Interviewer: An arginine juts from a helical stretch of our target, antibiotic biosynthesis monooxygenase from Actinomycetes, between an acidic patch and a strand.

The target sequence is: MSVRIVLEMRVLDSCEPADFLREWDNVSKAVATFSGNLGQALGRSLLDDRIFFVTSDWIDEPSFRAFETSERQDELTAGLRSLRASARMNVQQILIEHKGDRP

The starting antibody Fv, numbered sequentially along each chain, is: VH: QVQLVESGGGLIQPGGSLRLSCAASGFTISKVDLSWVRQAPGKGLEWVSVIWAGGRTNYADSVKGRFTISRDNSKNTLYLQMNSLRAEDTAVYYCARLQGYFEPFRYWGQGTLVTVSS VL: QSALTQPPSASGSPGQSVTISCTGTSSDFDDDSYFSWYQQHPGKAPKLMIYEDSERLSGVPDRFSGSKSGNTASLTVSGLQAEDEADYYCSSYVFSLRAWVFGGGTKLTVL

The two are predicted to dock like this:
């Protein structure tokens, strides 16, 4: 059904973490307006404070791929791409999801 | 609508200098990652240089210290300044725009030929 | 001479399948490396076909498919057609070098 993108990024030593967070927040708000986007979250690794994890949920894989190859995505994310020392991506189909009983 | 048009190629003697231009249309060059890629006649593709949207640059070892990538945002134009040219720099030079999370070369110009010969 | 090694040539008859390999060194390439594939006809600029190992760019026929195992990427052209005769290049962005590497290219001949 829906897909989840998990993008792990290590930021450059020269990058202030606060600058990365602010840039990501602005980009994420814009991404949330794309057709098929279900939301994003940014996490920082508790083991290495230069490693960040983006999760981005989409209604289906075609919606994500249309965004990924769009002109707007390229311009929108160029700043973030310039701040990473490395990256890797995992694209997942969500098979089972339960909400916790005690919010 | 994305277009990249290279110019400034020609015949030059070894040790000479030449500046290539790449006129961009359909996008703002300061917002994207741009690259030069070259191809010697009858040979494969070789990455030459990049300028990232934030203005940082990098170069292939074969050209480092001799070539300088730059851009003029007011003219929406990318440049490659080539100094101390050598015969092995003879190639078609492509301007390319990178797109996507892992930086494939999505858009290419038609190329401009640089011939370095006595 | 490239850190990405491709066979210099490949061939097949119309309707057959051909696979072109692209193998990197283990020090610069691993399971987390991402490969792209380019087609180049004579006298033309390269054209991006496959990105992120296996994703076809919009407009690329589905007879072109990509895959990866370890440090080896593969491009398979099924249902081979005359217009598929071209040079094919693999490439990857190497984060540790902040640089792109191209394979040496494979000339695909349709017999």
């Amino acid at each position: 059904m829906s897909v989840r993108i998990v993008l792990e990024m290590r930021v450059l030593d020269s990058c202030e973490p606060a600058d990365f967070l602010r840039e990501w927040d602005n980009v994420s708000k814009a991404v949330a307006t794309f057709s098929g986007n279900l939301g994003q979250a940014l996490g920082r690794s508790l083991l290495d404070d230069r490693i960040f994890f983006v999760t981005s949920d989409w209604i289906d894989e075609p919606s994500f791929r249309a965004f990924e190859t769009s002109e707007r995505q390229d311009e929108l994310t160029a700043g973030l791409r310039s701040l990473r020392a490395s990256a890797r991506m995992n694209v997942q189909q969500i098979l089972i999801e339960h909400k916790g009983d005690r919010p | 609508q994305v277009q990249l048009v290279e110019s400034g190629g020609g015949l030059i003697q070894p040790g000479g200098s030449l500046r290539l231009s790449c006129a961009a249309s359909g996008f703002t060059i300061s917002k994207v990652d741009l690259s030069w890629v070259r191809q010697a006649p009858g040979k494969g593709l070789e990455w030459v240089s990049v300028i990232w949207a934030g203005g940082r640059t990098n170069y292939a070892d074969s050209v480092k210290g001799r070539f300088t990538i730059s851009r003029d945002n007011s003219k929406n134009t990318l440049y490659l300044q080539m100094n101390s040219l050598r015969a092995e720099d003879t190639a078609v030079y492509y301007c390319a725009r990178l797109q996507g999370y892992f930086e494939p070369f999505r858009y290419w110009g038609q190329g401009t030929l640089v011939t370095v010969s006595s | 001479q490239s850190a990405l090694t491709q066979p210099p040539s490949a061939s097949g008859s119309p309707g057959q399948s051909v696979t072109i390999s692209c193998t990197g060194t283990s020090s610069d390439f691993d399971d987390d490396s991402y490969f792209s594939w380019y087609q180049q006809h004579p006298g033309k600029a390269p054209k991006l076909m496959i990105y992120e190992d296996s994703e076809r760019l919009s407009g690329v026929p589905d007879r072109f498919s990509g895959s990866k195992s370890g440090n080896t990427a593969s491009l398979t052209v099924s249902g081979l057609q005359a217009e598929d005769e071209a040079d094919y290049y693999c490439s990857s962005y190497v984060f540790s070098l902040r640089a792109w590497v191209f394979g040496g290219g494979t000339k695909l001949t349709v017999l």

What kind of evidence do we have?

Designer: Every structure and binding effect here is computed, and none is measured.

Interviewer: Take heavy-chain G54L, in CDR-H2. The glycine has no lasting contact with the target.

Designer: Computed binding goes up, and this variant becomes the baseline, the design that later replacements build on. The leucine brushes target A78, G79 and S82, probably covering a little more of the helix.

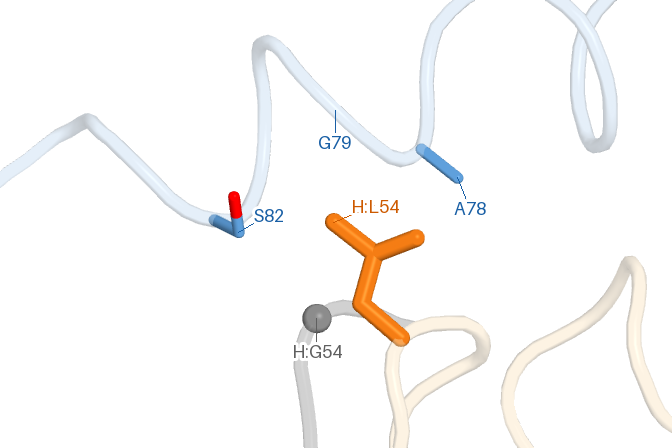
Heavy-chain G54L, with the old residue in gray, the new in orange, and target A78, G79 and S82 in blue. In every panel, a dashed line is a polar contact in that particular model; a bond that most other predictions lack is treated as absent in the text.

Interviewer: What about heavy-chain G100N? This CDR-H3 glycine grazes target E68, Q73, D74 and that arginine, R81.

Designer: Computed binding drops sharply, so the baseline stands. The antibody has no reliable predicted placement. There may be no room for a side chain, or the loop may need glycine's flexibility.

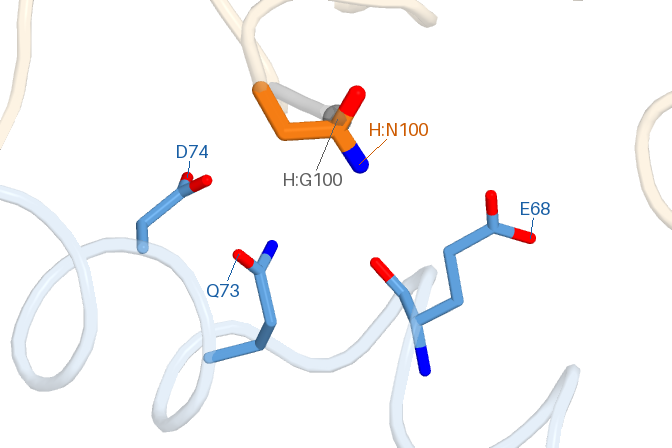
Heavy-chain G100N, overlaid on the baseline pose, with target E68, Q73 and D74.

Interviewer: Heavy-chain K31N replaces a CDR-H1 lysine that rests against target E75 and forms a salt bridge with it.

Designer: Computed binding goes far down, and the lysine stays. Asparagine still touches E75 but cannot pair with its charge, which likely explains the loss.

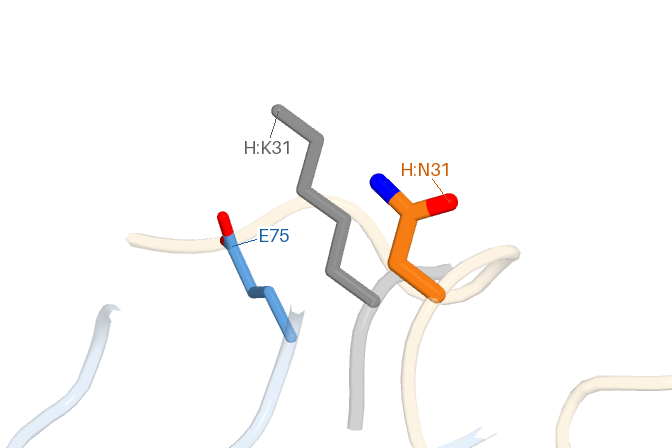
Heavy-chain K31N beside target E75.

Interviewer: And light-chain Y34A? That CDR-L1 tyrosine lies against target R88 and hydrogen-bonds to the backbone of M89.

Designer: The fall in computed binding is large, so we keep tyrosine. No dependable complex emerges, presumably because alanine offers neither the ring nor the hydroxyl that holds the strand.

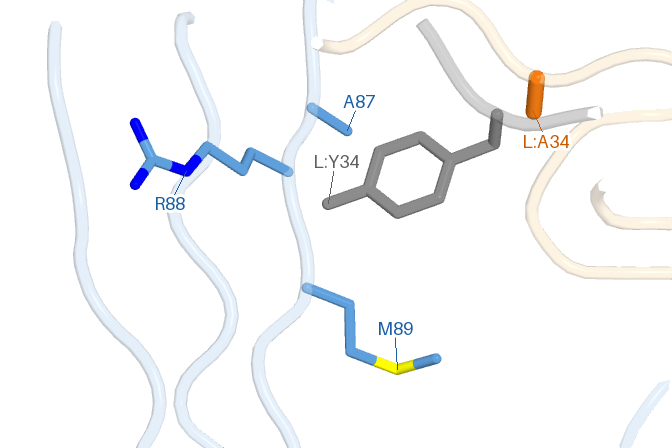
Light-chain Y34A with target A87, R88 and M89.

Interviewer: One variant combines heavy-chain R56L and R106K with light-chain E55Q. Heavy-chain R56 skims target L12 and S82, and R106 has no stable contact. Light-chain E55 forms a salt bridge with target R65 but sits near target E61.

Designer: Computed binding rises, and all three join the baseline. Heavy-chain L56 makes no lasting contact, while K106 hydrogen-bonds to the backbone of target T69. Light-chain Q55 stays against target R65, now with a hydrogen bond. The added backbone bond or reduced repulsion from E61 could help, but their effects cannot be separated.

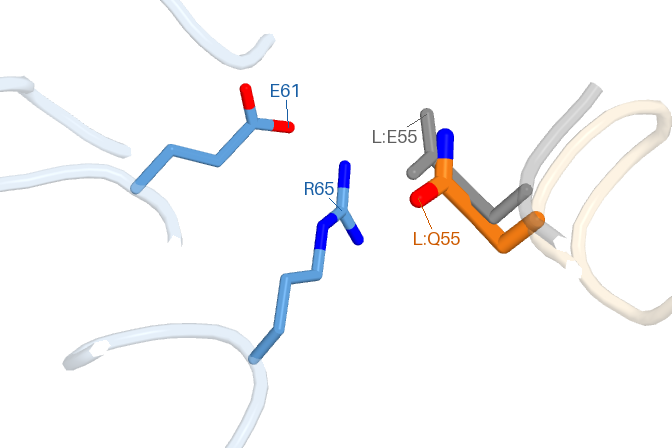
Light-chain E55Q with target E61 and R65.

Interviewer: Light-chain F95G removes a CDR-L3 ring that lies along target R84, A85, S86 and A87. What happens?

Designer: Computed binding goes down steeply, and phenylalanine is retained. Glycine only grazes target A85. Heavy-chain Y101 gains contact with target F67, apparently too little to offset uncovering the strand.

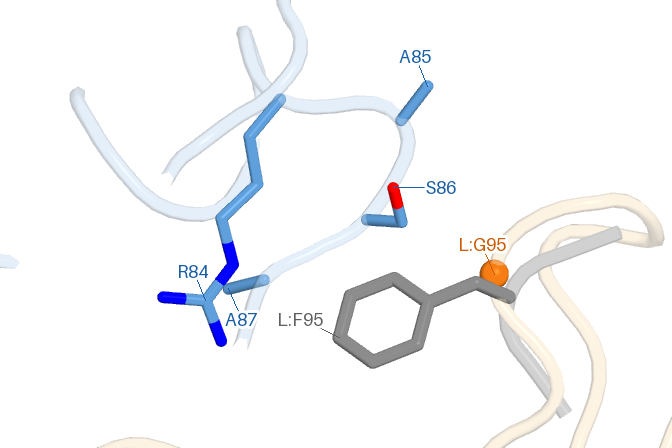
Light-chain F95G with target R84 through A87.

Interviewer: How does heavy-chain R97L fare? This CDR-H3 arginine forms salt bridges with target E71 and D74.

Designer: It sends computed binding far down, leaving the baseline unchanged. The binding arrangement becomes uncertain. Leucine cannot complement those acids, which suggests the charge pairing is an anchor.

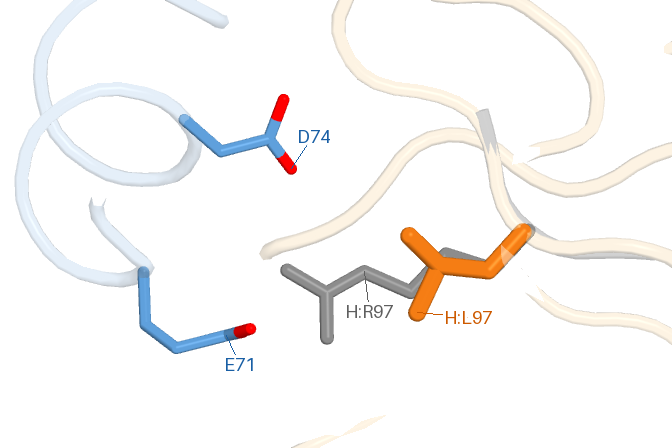
Heavy-chain R97L, overlaid on the baseline pose, with target E71 and D74.

Interviewer: Consider heavy-chain Y101L. The tyrosine nestles against target F64, Q73 and M89, and its backbone hydrogen-bonds to target R84.

Designer: Computed binding holds about level, so the baseline keeps tyrosine. Leucine preserves the backbone bond and leans on target E68 instead. The aromatic ring seems dispensable here.

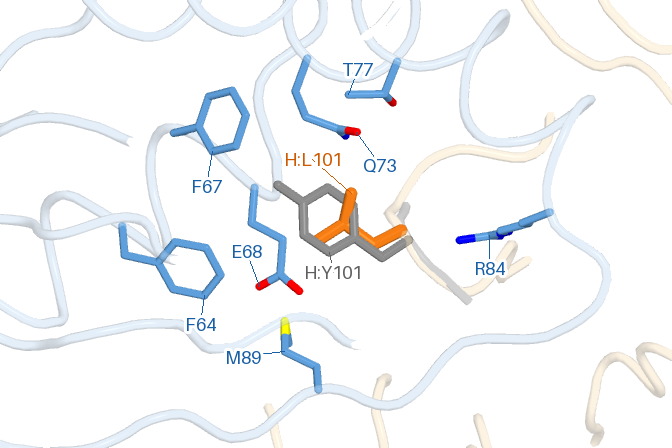
Heavy-chain Y101L among target residues including F64, E68, Q73, R84 and M89.

Interviewer: Suppose heavy-chain D33Y and L54H come with light-chain E52K. Heavy-chain D33 pairs with the charge of target R81, and L54 touches target S82. Light-chain E52 pairs with target R65, close to target E68.

Designer: Computed binding plunges, and none is kept. Without a trustworthy placement, the new contacts are unknown. Tyrosine might crowd the helix, or lysine might repel R65, but no single replacement can be blamed.

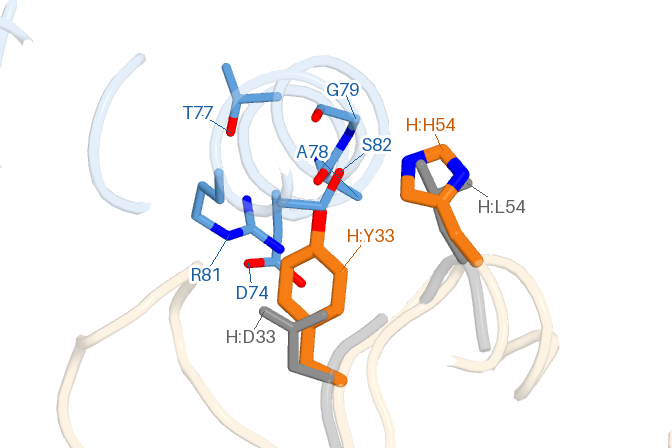
Heavy-chain L54H and D33Y, overlaid on the baseline pose, near target A78, G79, R81 and S82.

Interviewer: What of heavy-chain L54K and Q99R with light-chain Q55E? Heavy-chain L54 meets target S82, while Q99 rests on target D74 and hydrogen-bonds to the T69 and S70 backbone. Light-chain Q55 hydrogen-bonds to target R65.

Designer: Computed binding goes down, so the baseline holds. Yet each new residue makes a salt bridge: heavy-chain K54 with target E23, heavy-chain R99 with target E71, and light-chain E55 with target R65. The new arginine also bonds to the target backbone from E68 to S70, while light-chain Y51 loses its packing against target T69. These contacts do not readily explain the decline.

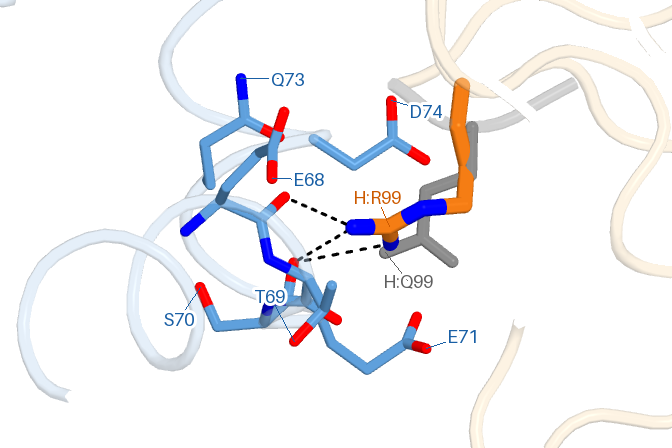
Heavy-chain Q99R with target E68, T69, S70, E71 and D74.

Interviewer: And heavy-chain Q99D alone, replacing that same glutamine against target T69, S70 and D74?

Designer: There is a large drop in computed binding, and glutamine stays. The prediction settles on no clear complex. Aspartate's side chain cannot donate hydrogen bonds, and its charge probably clashes with target E71 and D74.

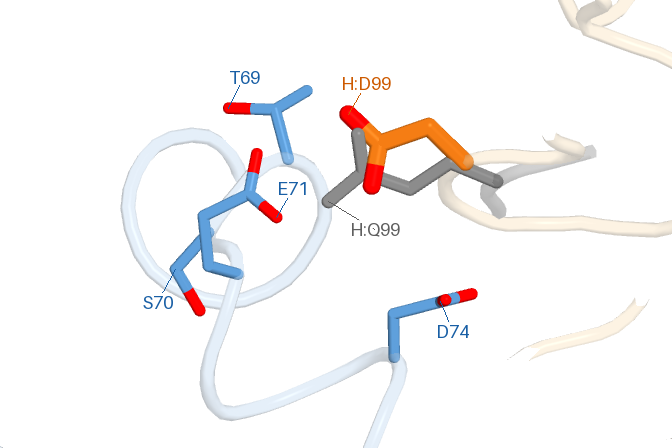
Heavy-chain Q99D, overlaid on the baseline pose, with target T69, S70, E71 and D74.

Interviewer: Another variant has heavy-chain V32F and D33Q with light-chain F95A. Beforehand, heavy-chain V32 skims target D74, heavy-chain D33 pairs with target R81, and light-chain F95 covers the strand.

Designer: Computed binding is essentially unchanged, and the variant is set aside. Heavy-chain F32 presses against target D74 and E75, while Q33 touches target A78 and bonds to its backbone. Hydrogen bonds also appear from the heavy-chain G100 backbone to target R81, and from light-chain R98 to the target S82 backbone. Light-chain A95 only brushes target A85 and S86, so gains elsewhere may be balancing the lost ring.

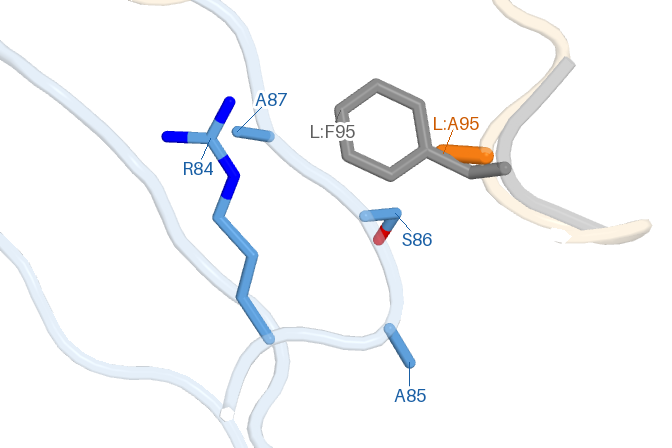
Light-chain F95A with target R84 through A87.

Interviewer: Heavy-chain R97Y, G100Y and Y101W all fall in CDR-H3. The arginine pairs with target E71 and D74, the glycine grazes target Q73, D74 and R81, and the tyrosine contacts target F64, Q73, R84 and M89.

Designer: Together they take computed binding far down, and all are discarded. No convincing arrangement is predicted. Losing the arginine or glycine was already costly alone, so this says little about tryptophan.

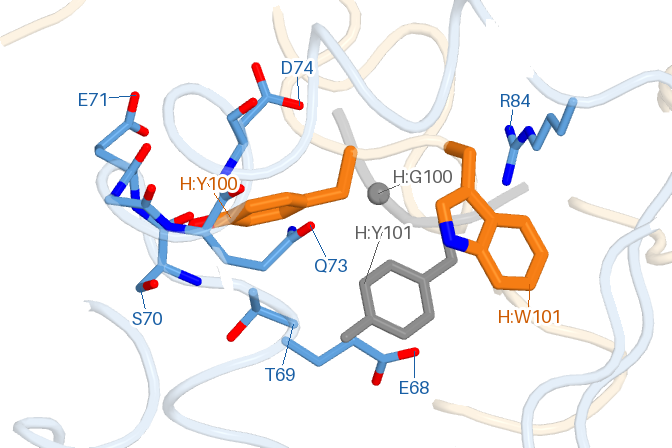
Heavy-chain Y101W and G100Y, overlaid on the baseline pose, with target E68 through D74 and R84.

Interviewer: Light-chain Y51H changes a framework tyrosine that lies against target E68 and T69 and hydrogen-bonds to E68.

Designer: Computed binding declines, so tyrosine remains. Histidine makes only faint contact with both residues and loses the hydrogen bond, probably because its reach is shorter.

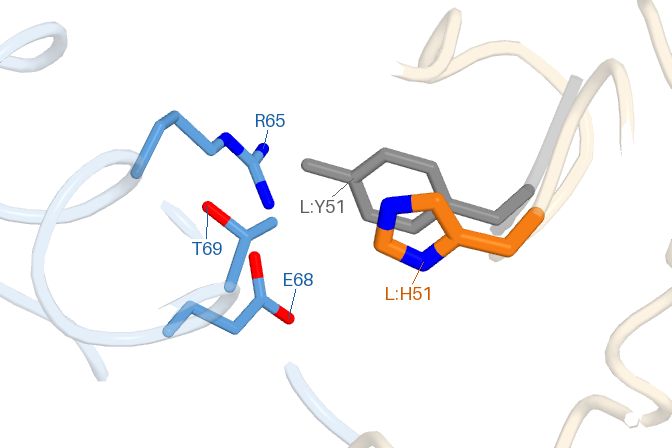
Light-chain Y51H with target R65, E68 and T69.

Interviewer: What does heavy-chain D33N do alone? This is the CDR-H1 aspartate with the salt bridge to target R81.

Designer: Computed binding goes up by a large margin, making this the baseline. Asparagine gives up the salt bridge, settles against target A78 and hydrogen-bonds to its backbone. The heavy-chain G100 backbone now bonds to R81, and heavy-chain E103 lies against that arginine. Heavy-chain Y101 shifts from target Q73 to E68.

A compact, neutral amide may fit this helix while letting CDR-H3 engage R81. Glutamine makes similar contacts, though its companion replacements obscure its effect.

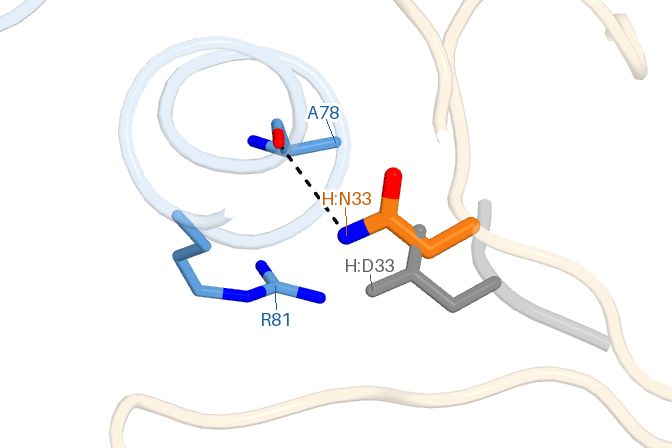
Heavy-chain D33N with target A78 and R81.

Interviewer: Which design comes out best overall?

Designer: The one carrying heavy-chain D33N, G54L, R56L and R106K with light-chain E55Q. Its computed binding is far above the start, and its interface is predicted with confidence.

Its sequence is: VH: QVQLVESGGGLIQPGGSLRLSCAASGFTISKVNLSWVRQAPGKGLEWVSVIWALGLTNYADSVKGRFTISRDNSKNTLYLQMNSLRAEDTAVYYCARLQGYFEPFKYWGQGTLVTVSS VL: QSALTQPPSASGSPGQSVTISCTGTSSDFDDDSYFSWYQQHPGKAPKLMIYEDSQRLSGVPDRFSGSKSGNTASLTVSGLQAEDEADYYCSSYVFSLRAWVFGGGTKLTVL

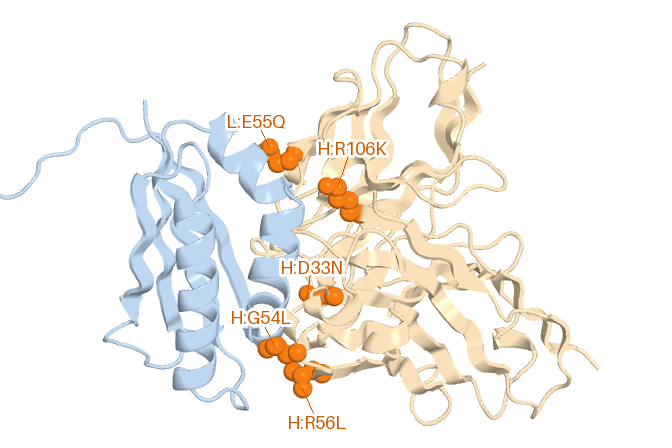
The whole final complex, with the target pale blue, the binder pale orange, and side chains that differ from the start as orange spheres.

Interviewer: So what does this target want from a binder?

Designer: At the acidic patch, the predictions favor positive heavy-chain K31 and R97, with neutral Q99 bonding to the target backbone. Around target R81, they favor a small amide at heavy-chain 33, glycine at 100 and leucine at 54, with heavy-chain E103 supplying the opposite charge.

Along the strand they favor aromatic light-chain Y34 and F95, and at target E68 the reach of light-chain Y51. Heavy-chain F102 and light-chain D32 also hold the strand, though neither is varied. Heavy-chain 101 accepts tyrosine or leucine, while heavy-chain L56 and K106 and light-chain Q55 are supported only as a group.

The predictions argue against an acid at heavy-chain 99, added bulk at heavy-chain 100, and stripping away the positive anchors or light-chain rings. Extra salt bridges alone do not guarantee that computed binding goes up.